The binder covers a patch of a DUF2220 domain-containing protein from Caedibacter taeniospiralis, where a largely hydrophobic strand edge lies between helices and loops. Every statement about structure and binding here rests on computation, not experiment.

Target sequence: MPQIKQNLQNVFFTENEINFLCFPRLKHSLVIFGAGYGFENLAQITWLHNVNIYYWGDIDSHGFAILDQLRTKLPQVKSLLMDEKTLLSHKEFWGEEPKPEHRVLSRLTNDELDLYQKLTSNVYGKNVRLEQEKVSYTALIGSIKCNALQFIGVILWS

Starting binder: MKKEYYVYIKIGDFEIEIYADNKKDLLKEVKKKLKDYLKDNLDLYEKIIDIIKNDKAKDLRLLVR

In silico complex, binder last:
């Protein structure tokens, strides 16, 4: 069937060009690369409120601030690879966030808030951050499988 | 010429890249390049146009499957 009616079911927001270019091929999916705070303006689009939306930002205070801001207009947004497991499994790639955010963020899940508070309280070290492009492709594939998303074809790890 | 807007769109193997001075010209060029390719999938065409119309970023990139 050369042309069938396929609806987009999943929208992924990423702020990193490498992650955008290398994003795995997923059925019914749209990947959007652009400025994080600009994405909330897309909330005017009616169909966007009826799809799964994922945000993949840096594990740092500003990444969580962007996620929080996104949820003012798109409350259904789920974070992708912005969890403590991902942070702790990539310790060799930790960096220092230059000007961390310290605002109270009210639109994070309990786990996201816990991680944000640990980051801003220097529990892991001074201004520790993990940039999203440093997260392994294996972790990305694992997170996609945990969200029951369907790949197009077989993706071989190298 | 000052190029304030950039859009990149990849749909399968089909790929376009557009620079424009303003959103109006950006949309005009996107519609021109996508119309024939997506003539049999107007739903996807309209969704892509919706995103470009409403996004405020000057550098926008889309990957569609």
């Amino acid at each position: 069937m050369p042309q069938i009616k396929q609806n987009l079911q999943n929208v992924f927001f990423t702020e990193n060009e490498i992650n955008f270019l290398c994003f795995p091929r997923l059925k019914h999916s749209l990947v959007i690369f652009g400025a994080g705070y600009g994405f909330e303006n897309l909330a005017q689009i009616t169909w966007l409120h009826n799809v799964n939306i994922y945000y993949w930002g840096d594990i740092d205070s500003h990444g969580f601030a962007i996620l929080d801001q996104l949820r003012t207009k798109l409350p259904q947004v789920k974070s992708l690879l912005m969890d403590e497991k991902t942070l702790l499994s990539h310790k060799e790639f930790w960096g220092e966030e230059p000007k961390p955010e310290h605002r109270v963020l009210s639109r994070l899940t309990n786990d996201e808030l816990d991680l944000y508070q640990k980051l801003t309280s220097n529990v892991y070290g001074k201004n520790v951050r993990l940039e999203q492009e440093k997260v392994s492709y294996t972790a990305l594939i694992g997170s996609i499988k945990c969200n029951a998303l369907q790949f197009i074809g077989v993706i071989l790890w190298s | 010429m000052k190029k304030e807007y950039y859009v990149y769109i990849k749909i399968g193997d089909f790929e376009i890249e557009i620079y424009a001075d303003n959103k109006k010209d950006l949309l005009k060029e996107v519609k021109k390049k996508l119309k024939d390719y997506l003539k049999d999938n107007l739903d996807l065409y309209e969704k892509i146009i919706d995103i470009i119309k409403n996004d405020k970023a000057k550098d926008l990139r889309l990957l569609v499957r």

The binder's third strand pairs with the target's edge, hydrogen bonding to the backbone of target S29, V31 and F33. Its second helix rests against target L8, L42, I45 and W47. Each round mutates the best design so far, called the reference. Residues belong to the binder unless marked as the target's.

## Round 1

D59R/R65Y makes no real difference to predicted complex formation. At the chain's end, tyrosine removes a positive charge beside target R25 and hydrogen bonds to the backbone of target F23. In the third strand, R59 only grazes the target, as aspartate did. Neither mutation is kept.

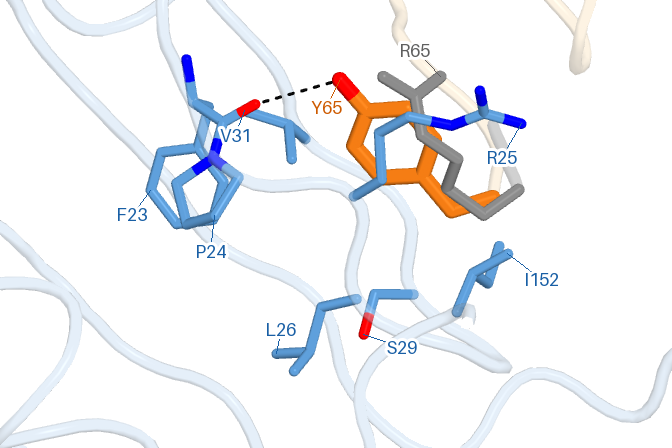
R65Y near target F23, P24 and R25, with the old side chain gray, the new one orange and target residues blue. Each close-up shows one of several predicted models, with close polar atoms joined by dashes; some don't hold up in repeat predictions, and the text doesn't count them.

## Round 2

In mutant I51V/N54H/D59N/L62N, predicted binding is greatly diminished. The model cannot place this binder reliably, so its contacts are unknown. In the reference, helix residue I51 and strand residue L62 both cover target L30 and I32. Shrinking one and making the other polar plausibly weakens this hydrophobic center.

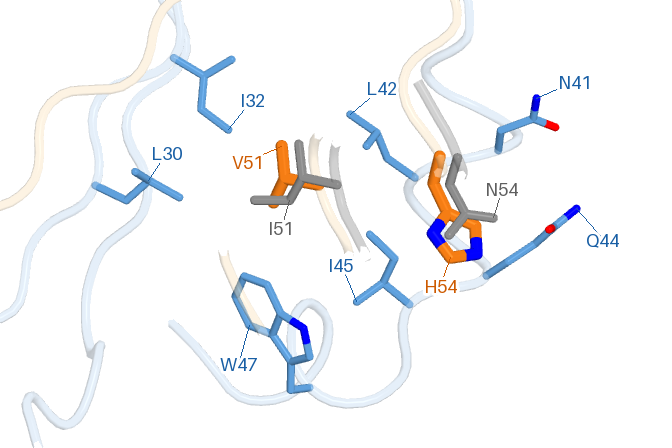
I51V and N54H with target L30, I32, L42 and I45.

## Round 3

For I51Q/N54Y/L62F, the computed result is a large loss relative to the reference. Again no dependable complex emerges. Glutamine may suit the nonpolar surroundings of I51 poorly, though the new aromatic rings could also be responsible.

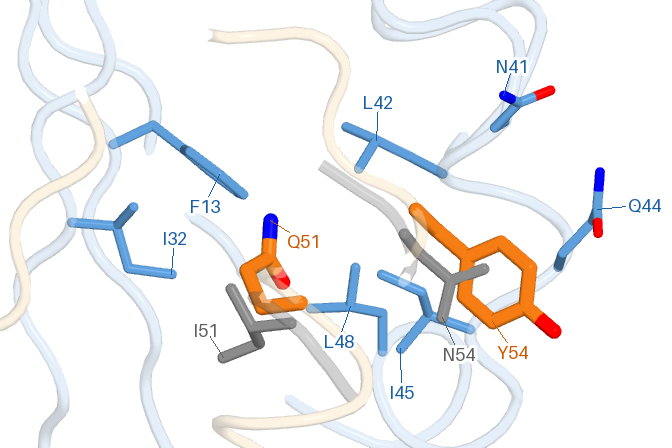
I51Q and N54Y with target I32, L42 and I45.

## Round 4

I51F/D55E/L62V brings a large loss in predicted complex formation. F51 reaches target F13 and L48 but leaves target L30, while the shorter V62 gives up target I32. In the loop after the helix, E55 hydrogen bonds to the backbone of target G38. The center stays hydrophobic, suggesting that shape matters too.

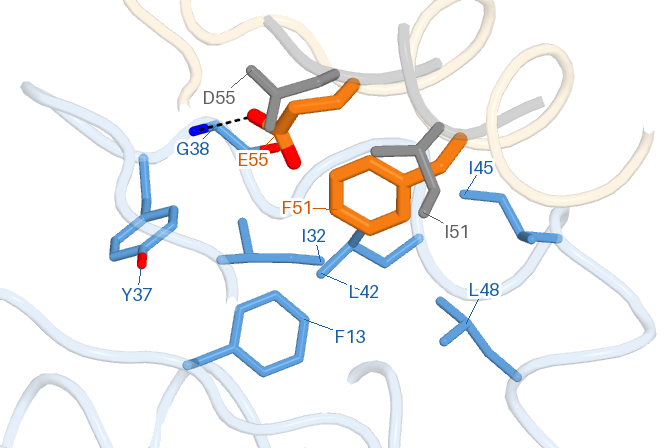
I51F and D55E with target F13, I32, G38 and L48.

## Round 5

In mutant N41D/K47N/R61M/R65Y, predicted binding is enhanced. Loop residue D41 now meets target K5, an opposite charge. On the helix, N47 adds contact with target L8 and a hydrogen bond to target W47. M61 gives up arginine's salt bridge to target E17 but still lies against target F20 and F33, aromatic neighbors that suit methionine. Y65 again relieves the like-charge pairing with target R25. The credit cannot be divided, and all four mutations enter the reference.

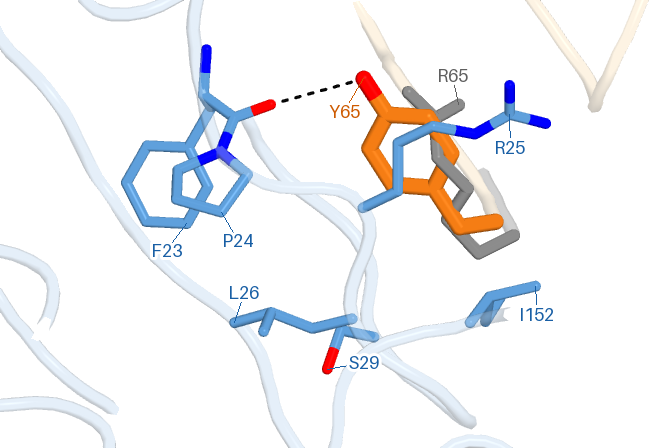
R65Y with target F23, P24 and R25.

## Round 6

For D43K/N54F, the computed result is parity with the reference. Position 43 on the helix only brushes target N7 with either charge. F54 keeps target I45 and trades target L42 for Q44. The reference stands.

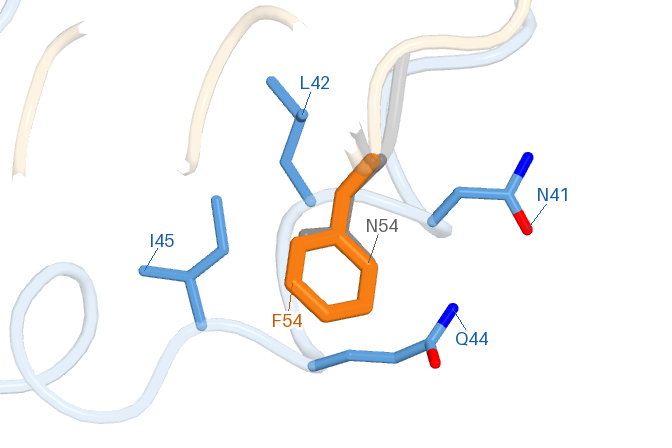
N54F with target L42, Q44 and I45.

## Round 7

D55Y/D59R/L63K brings a gain in predicted complex formation. Where D55 made only glancing contact, tyrosine lies against target F13, I32, G34, G38, F39 and L42, a nonpolar surface well suited to a ring. R59 forms a salt bridge with target E17, the former partner of R61, and a backbone bond to target A35. K63 keeps leucine's contact with target F20 while hydrogen bonding to the backbone of target F20 and L21, a helix end that should welcome a positive charge. All three are carried forward.

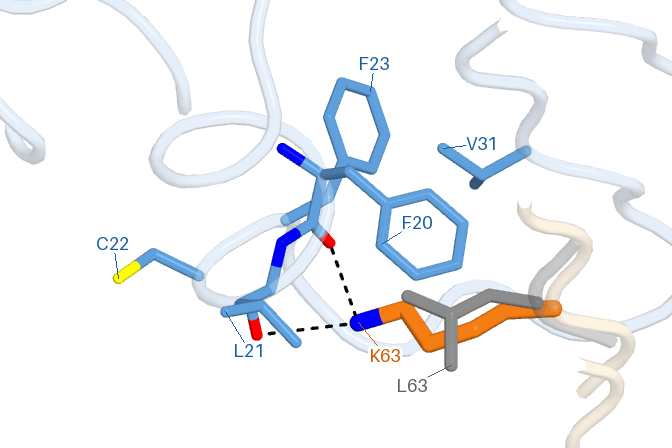
L63K with target F20, L21 and V31.

## Round 8

In mutant D40G/L62I, predicted binding is preserved. Loop position 40 remains peripheral, and I62 holds target L30 while losing target I32. Some reshaping of this hydrophobic side chain is evidently tolerated, but neither mutation is adopted.

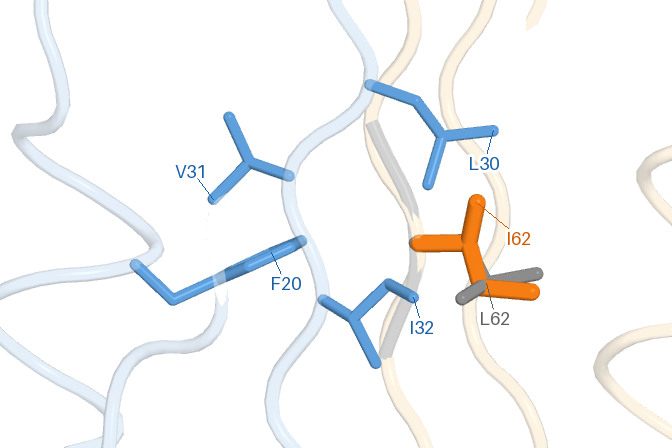
L62I with target L30 and I32.

## Round 9

For R59A/M61I, the computed result is a large loss. Both backbone bonds survive, but alanine cannot form the salt bridge to target E17, and isoleucine no longer reaches that residue. The binder shifts, and Y8 leaves target F20. Branching near the backbone may make isoleucine a poor substitute for flexible methionine.

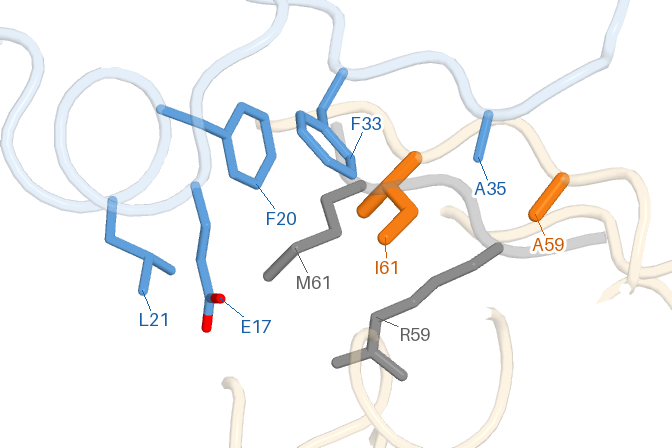
R59A and M61I with target E17, F20 and F33.

## Round 10

D41L/N47D causes a loss in predicted complex formation. L41 gives up aspartate's contact with target K5 and its hydrogen bond to the backbone of target Q6. D47 still meets target L8 and W47, but places a charge beside these hydrophobic residues. Either change could be costly.

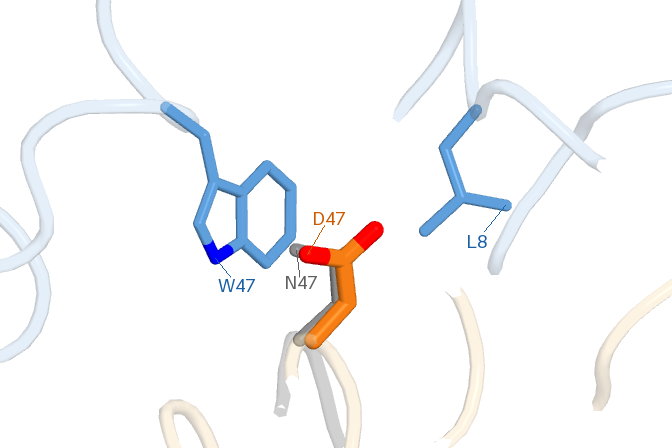
N47D with target L8 and W47.

## Round 11

In mutant N47G/R59K/M61L, predicted binding is greatly diminished. Glycine loses target L8 and most contact with target W47, while nearby D41 and L44 also lose their partners. K59 keeps the salt bridge but not the backbone bond to target A35, and L61 has the same neighbors as methionine. A loosened helix is one plausible cause.

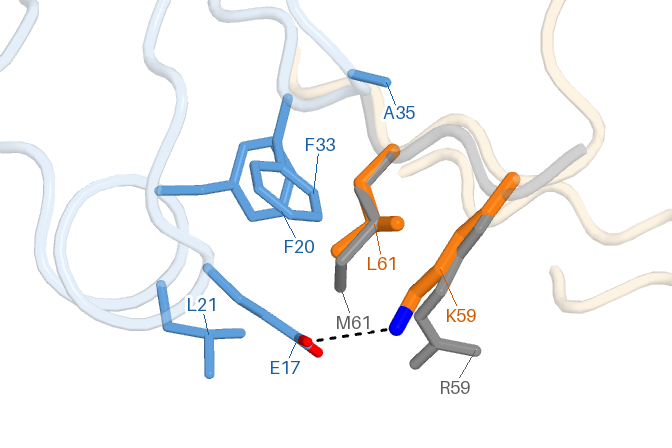
R59K and M61L with target E17, F33 and A35.

## Round 12

For D41F/D43S/N47M/M61V, the computed result is a large loss. F41 finds no lasting partner, and S43 cannot keep aspartate's salt bridge to target K5, so both acidic groups near that lysine are gone. M47 retains target L8 and W47, whereas the short V61 falls away from target E17. These losses may add up.

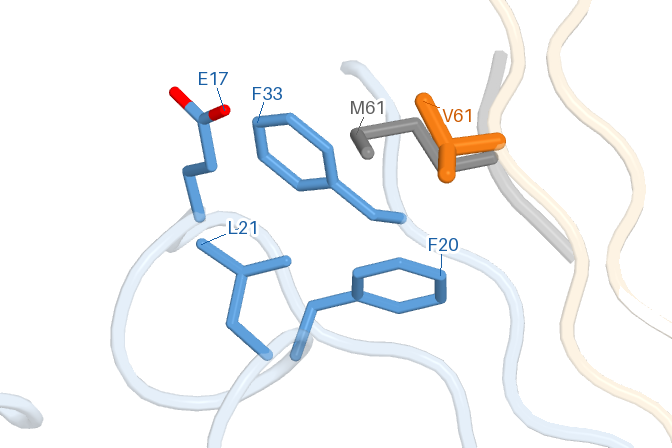
M61V with target E17, F20 and F33.

## Round 13

K56R/Y65F leaves predicted complex formation about the same. Loop residue R56 exchanges target G38 for target N41. F65 loses the hydrogen bond to the backbone of target F23 but stays against target P24 and R25, so the tyrosine hydroxyl appears dispensable. The reference is unchanged.

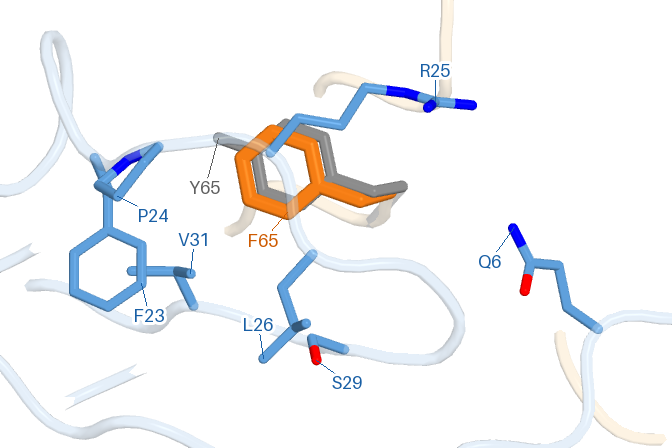
Y65F with target F23, P24 and R25.

## Round 14

In mutant N47K/K56N/R59D/K63Q, predicted binding is preserved. K47 and N56 keep their predecessors' contacts, and Q63 still hydrogen bonds to the backbone of target F20. D59 abandons the salt bridge to target E17, which argues against that bridge alone explaining round 9. This variant retains Y55, hinting that the tyrosine matters most in round 7. It is not adopted.

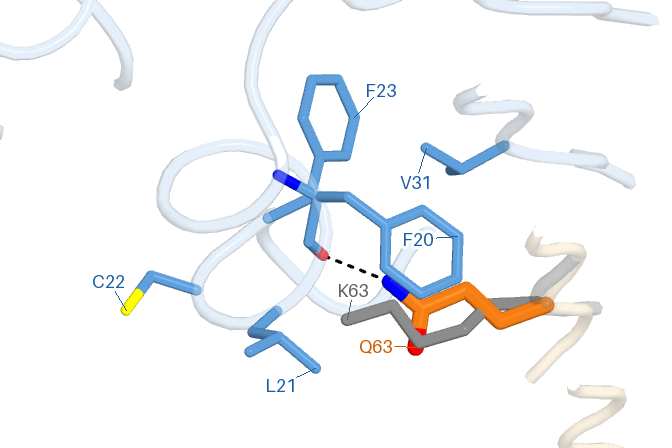
K63Q with target F20, L21 and V31.

## Round 15

For K10R/N54F, the computed result is a gain over the reference. F54 keeps target N41 and I45 and adds target Q44, broadening the helix's footprint. R10, in the first strand, approaches target R25, a like charge that offers no obvious benefit. N54F also appears in round 6 without a gain, so its value may depend on context, perhaps the neighboring Y55. Both mutations are kept.

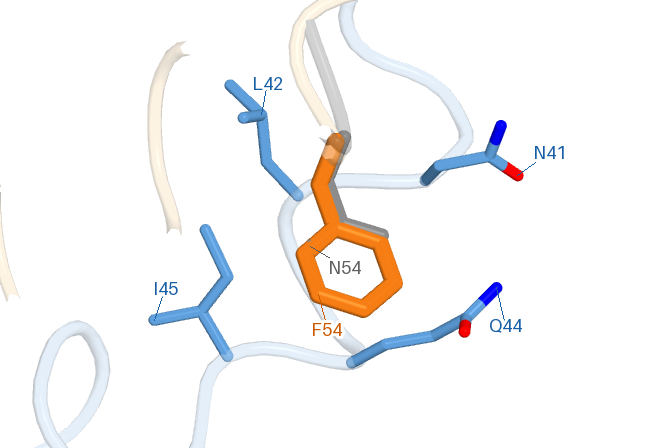
N54F with target N41, Q44 and I45.

## Round 16

A57F/L62M/K63W/V64M causes a loss in predicted complex formation. F57 moves from target G34 to A35, Y37 and G38, and both methionines extend their contacts along the target strand. W63, however, loses lysine's hydrogen bonds to the backbone of target F20, L21 and F23. The added bulk apparently fails to compensate.

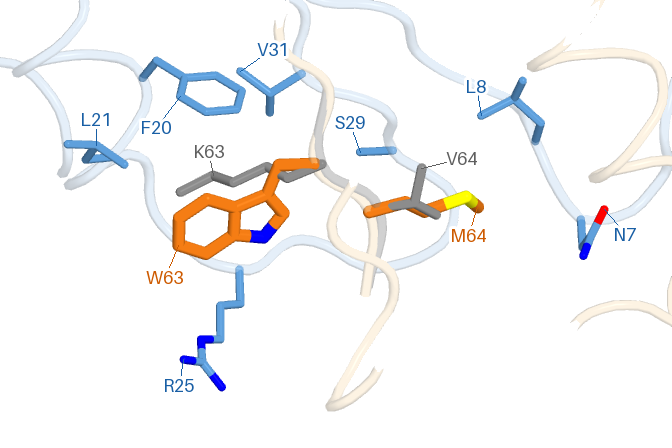
K63W and V64M with target L8, F20, L21 and S29.

## Round 17

In mutant R59Q/M61K, predicted binding is diminished. Q59 disengages, and K61 takes over the salt bridge to target E17. This returns a charge to the site beside target F20 and F33, which may prefer an uncharged side chain.

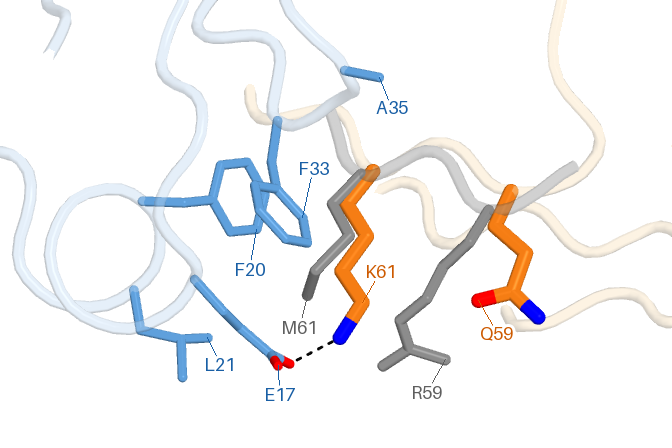
R59Q and M61K with target E17, F20 and F33.

## Round 18

For L60M/M61F, the computed result is a loss relative to the reference. Position 60 remains marginal. F61 touches target F20 and F33, but both it and R59 lose target E17. A rigid ring may fit here less well than methionine.

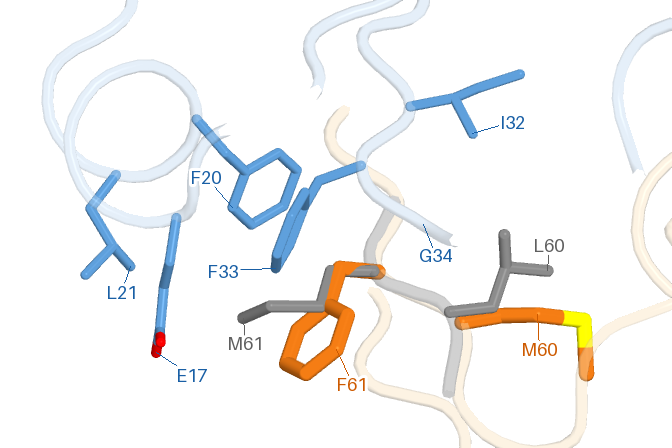
L60M and M61F with target E17, F20 and F33.

## The final design

The best design comes from round 15 and is predicted to bind far better than the start, with a confidently modelled interface. It carries K10R/N41D/K47N/N54F/D55Y/D59R/R61M/L63K/R65Y.

Final binder: MKKEYYVYIRIGDFEIEIYADNKKDLLKEVKKKLKDYLKDDLDLYENIIDIIKFYKAKRLMLKVY

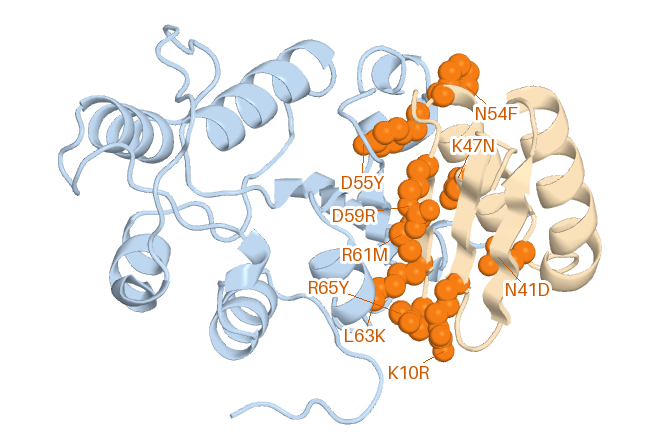
The final complex, with the target pale blue, the binder pale orange and side chains that differ from the start as orange spheres.

The predictions favor a binder strand paired with target V31 and F33, beside a hydrophobic center covering target L30 and I32. That center is best served by isoleucine at 51 and leucine or isoleucine at 62. They also favor tyrosine at 55 against target F13 and F39, with phenylalanine at 54 over target I45. Methionine is preferred at 61, beside target F20 and F33: every variant replacing it fares worse, although each carries other mutations too.

Around this center, the models favor lysine or glutamine at 63 to hydrogen bond with the target backbone, an aromatic ring at 65 beside target R25, asparagine or lysine at 47, and acidic residues near target K5. Positions 56 and 59 appear more forgiving. The changes to avoid, on these predictions, are polar or reshaped side chains at 51, glycine or aspartate at 47, hydrophobic replacements for D41, and bulk that displaces the hydrogen bonds at 63.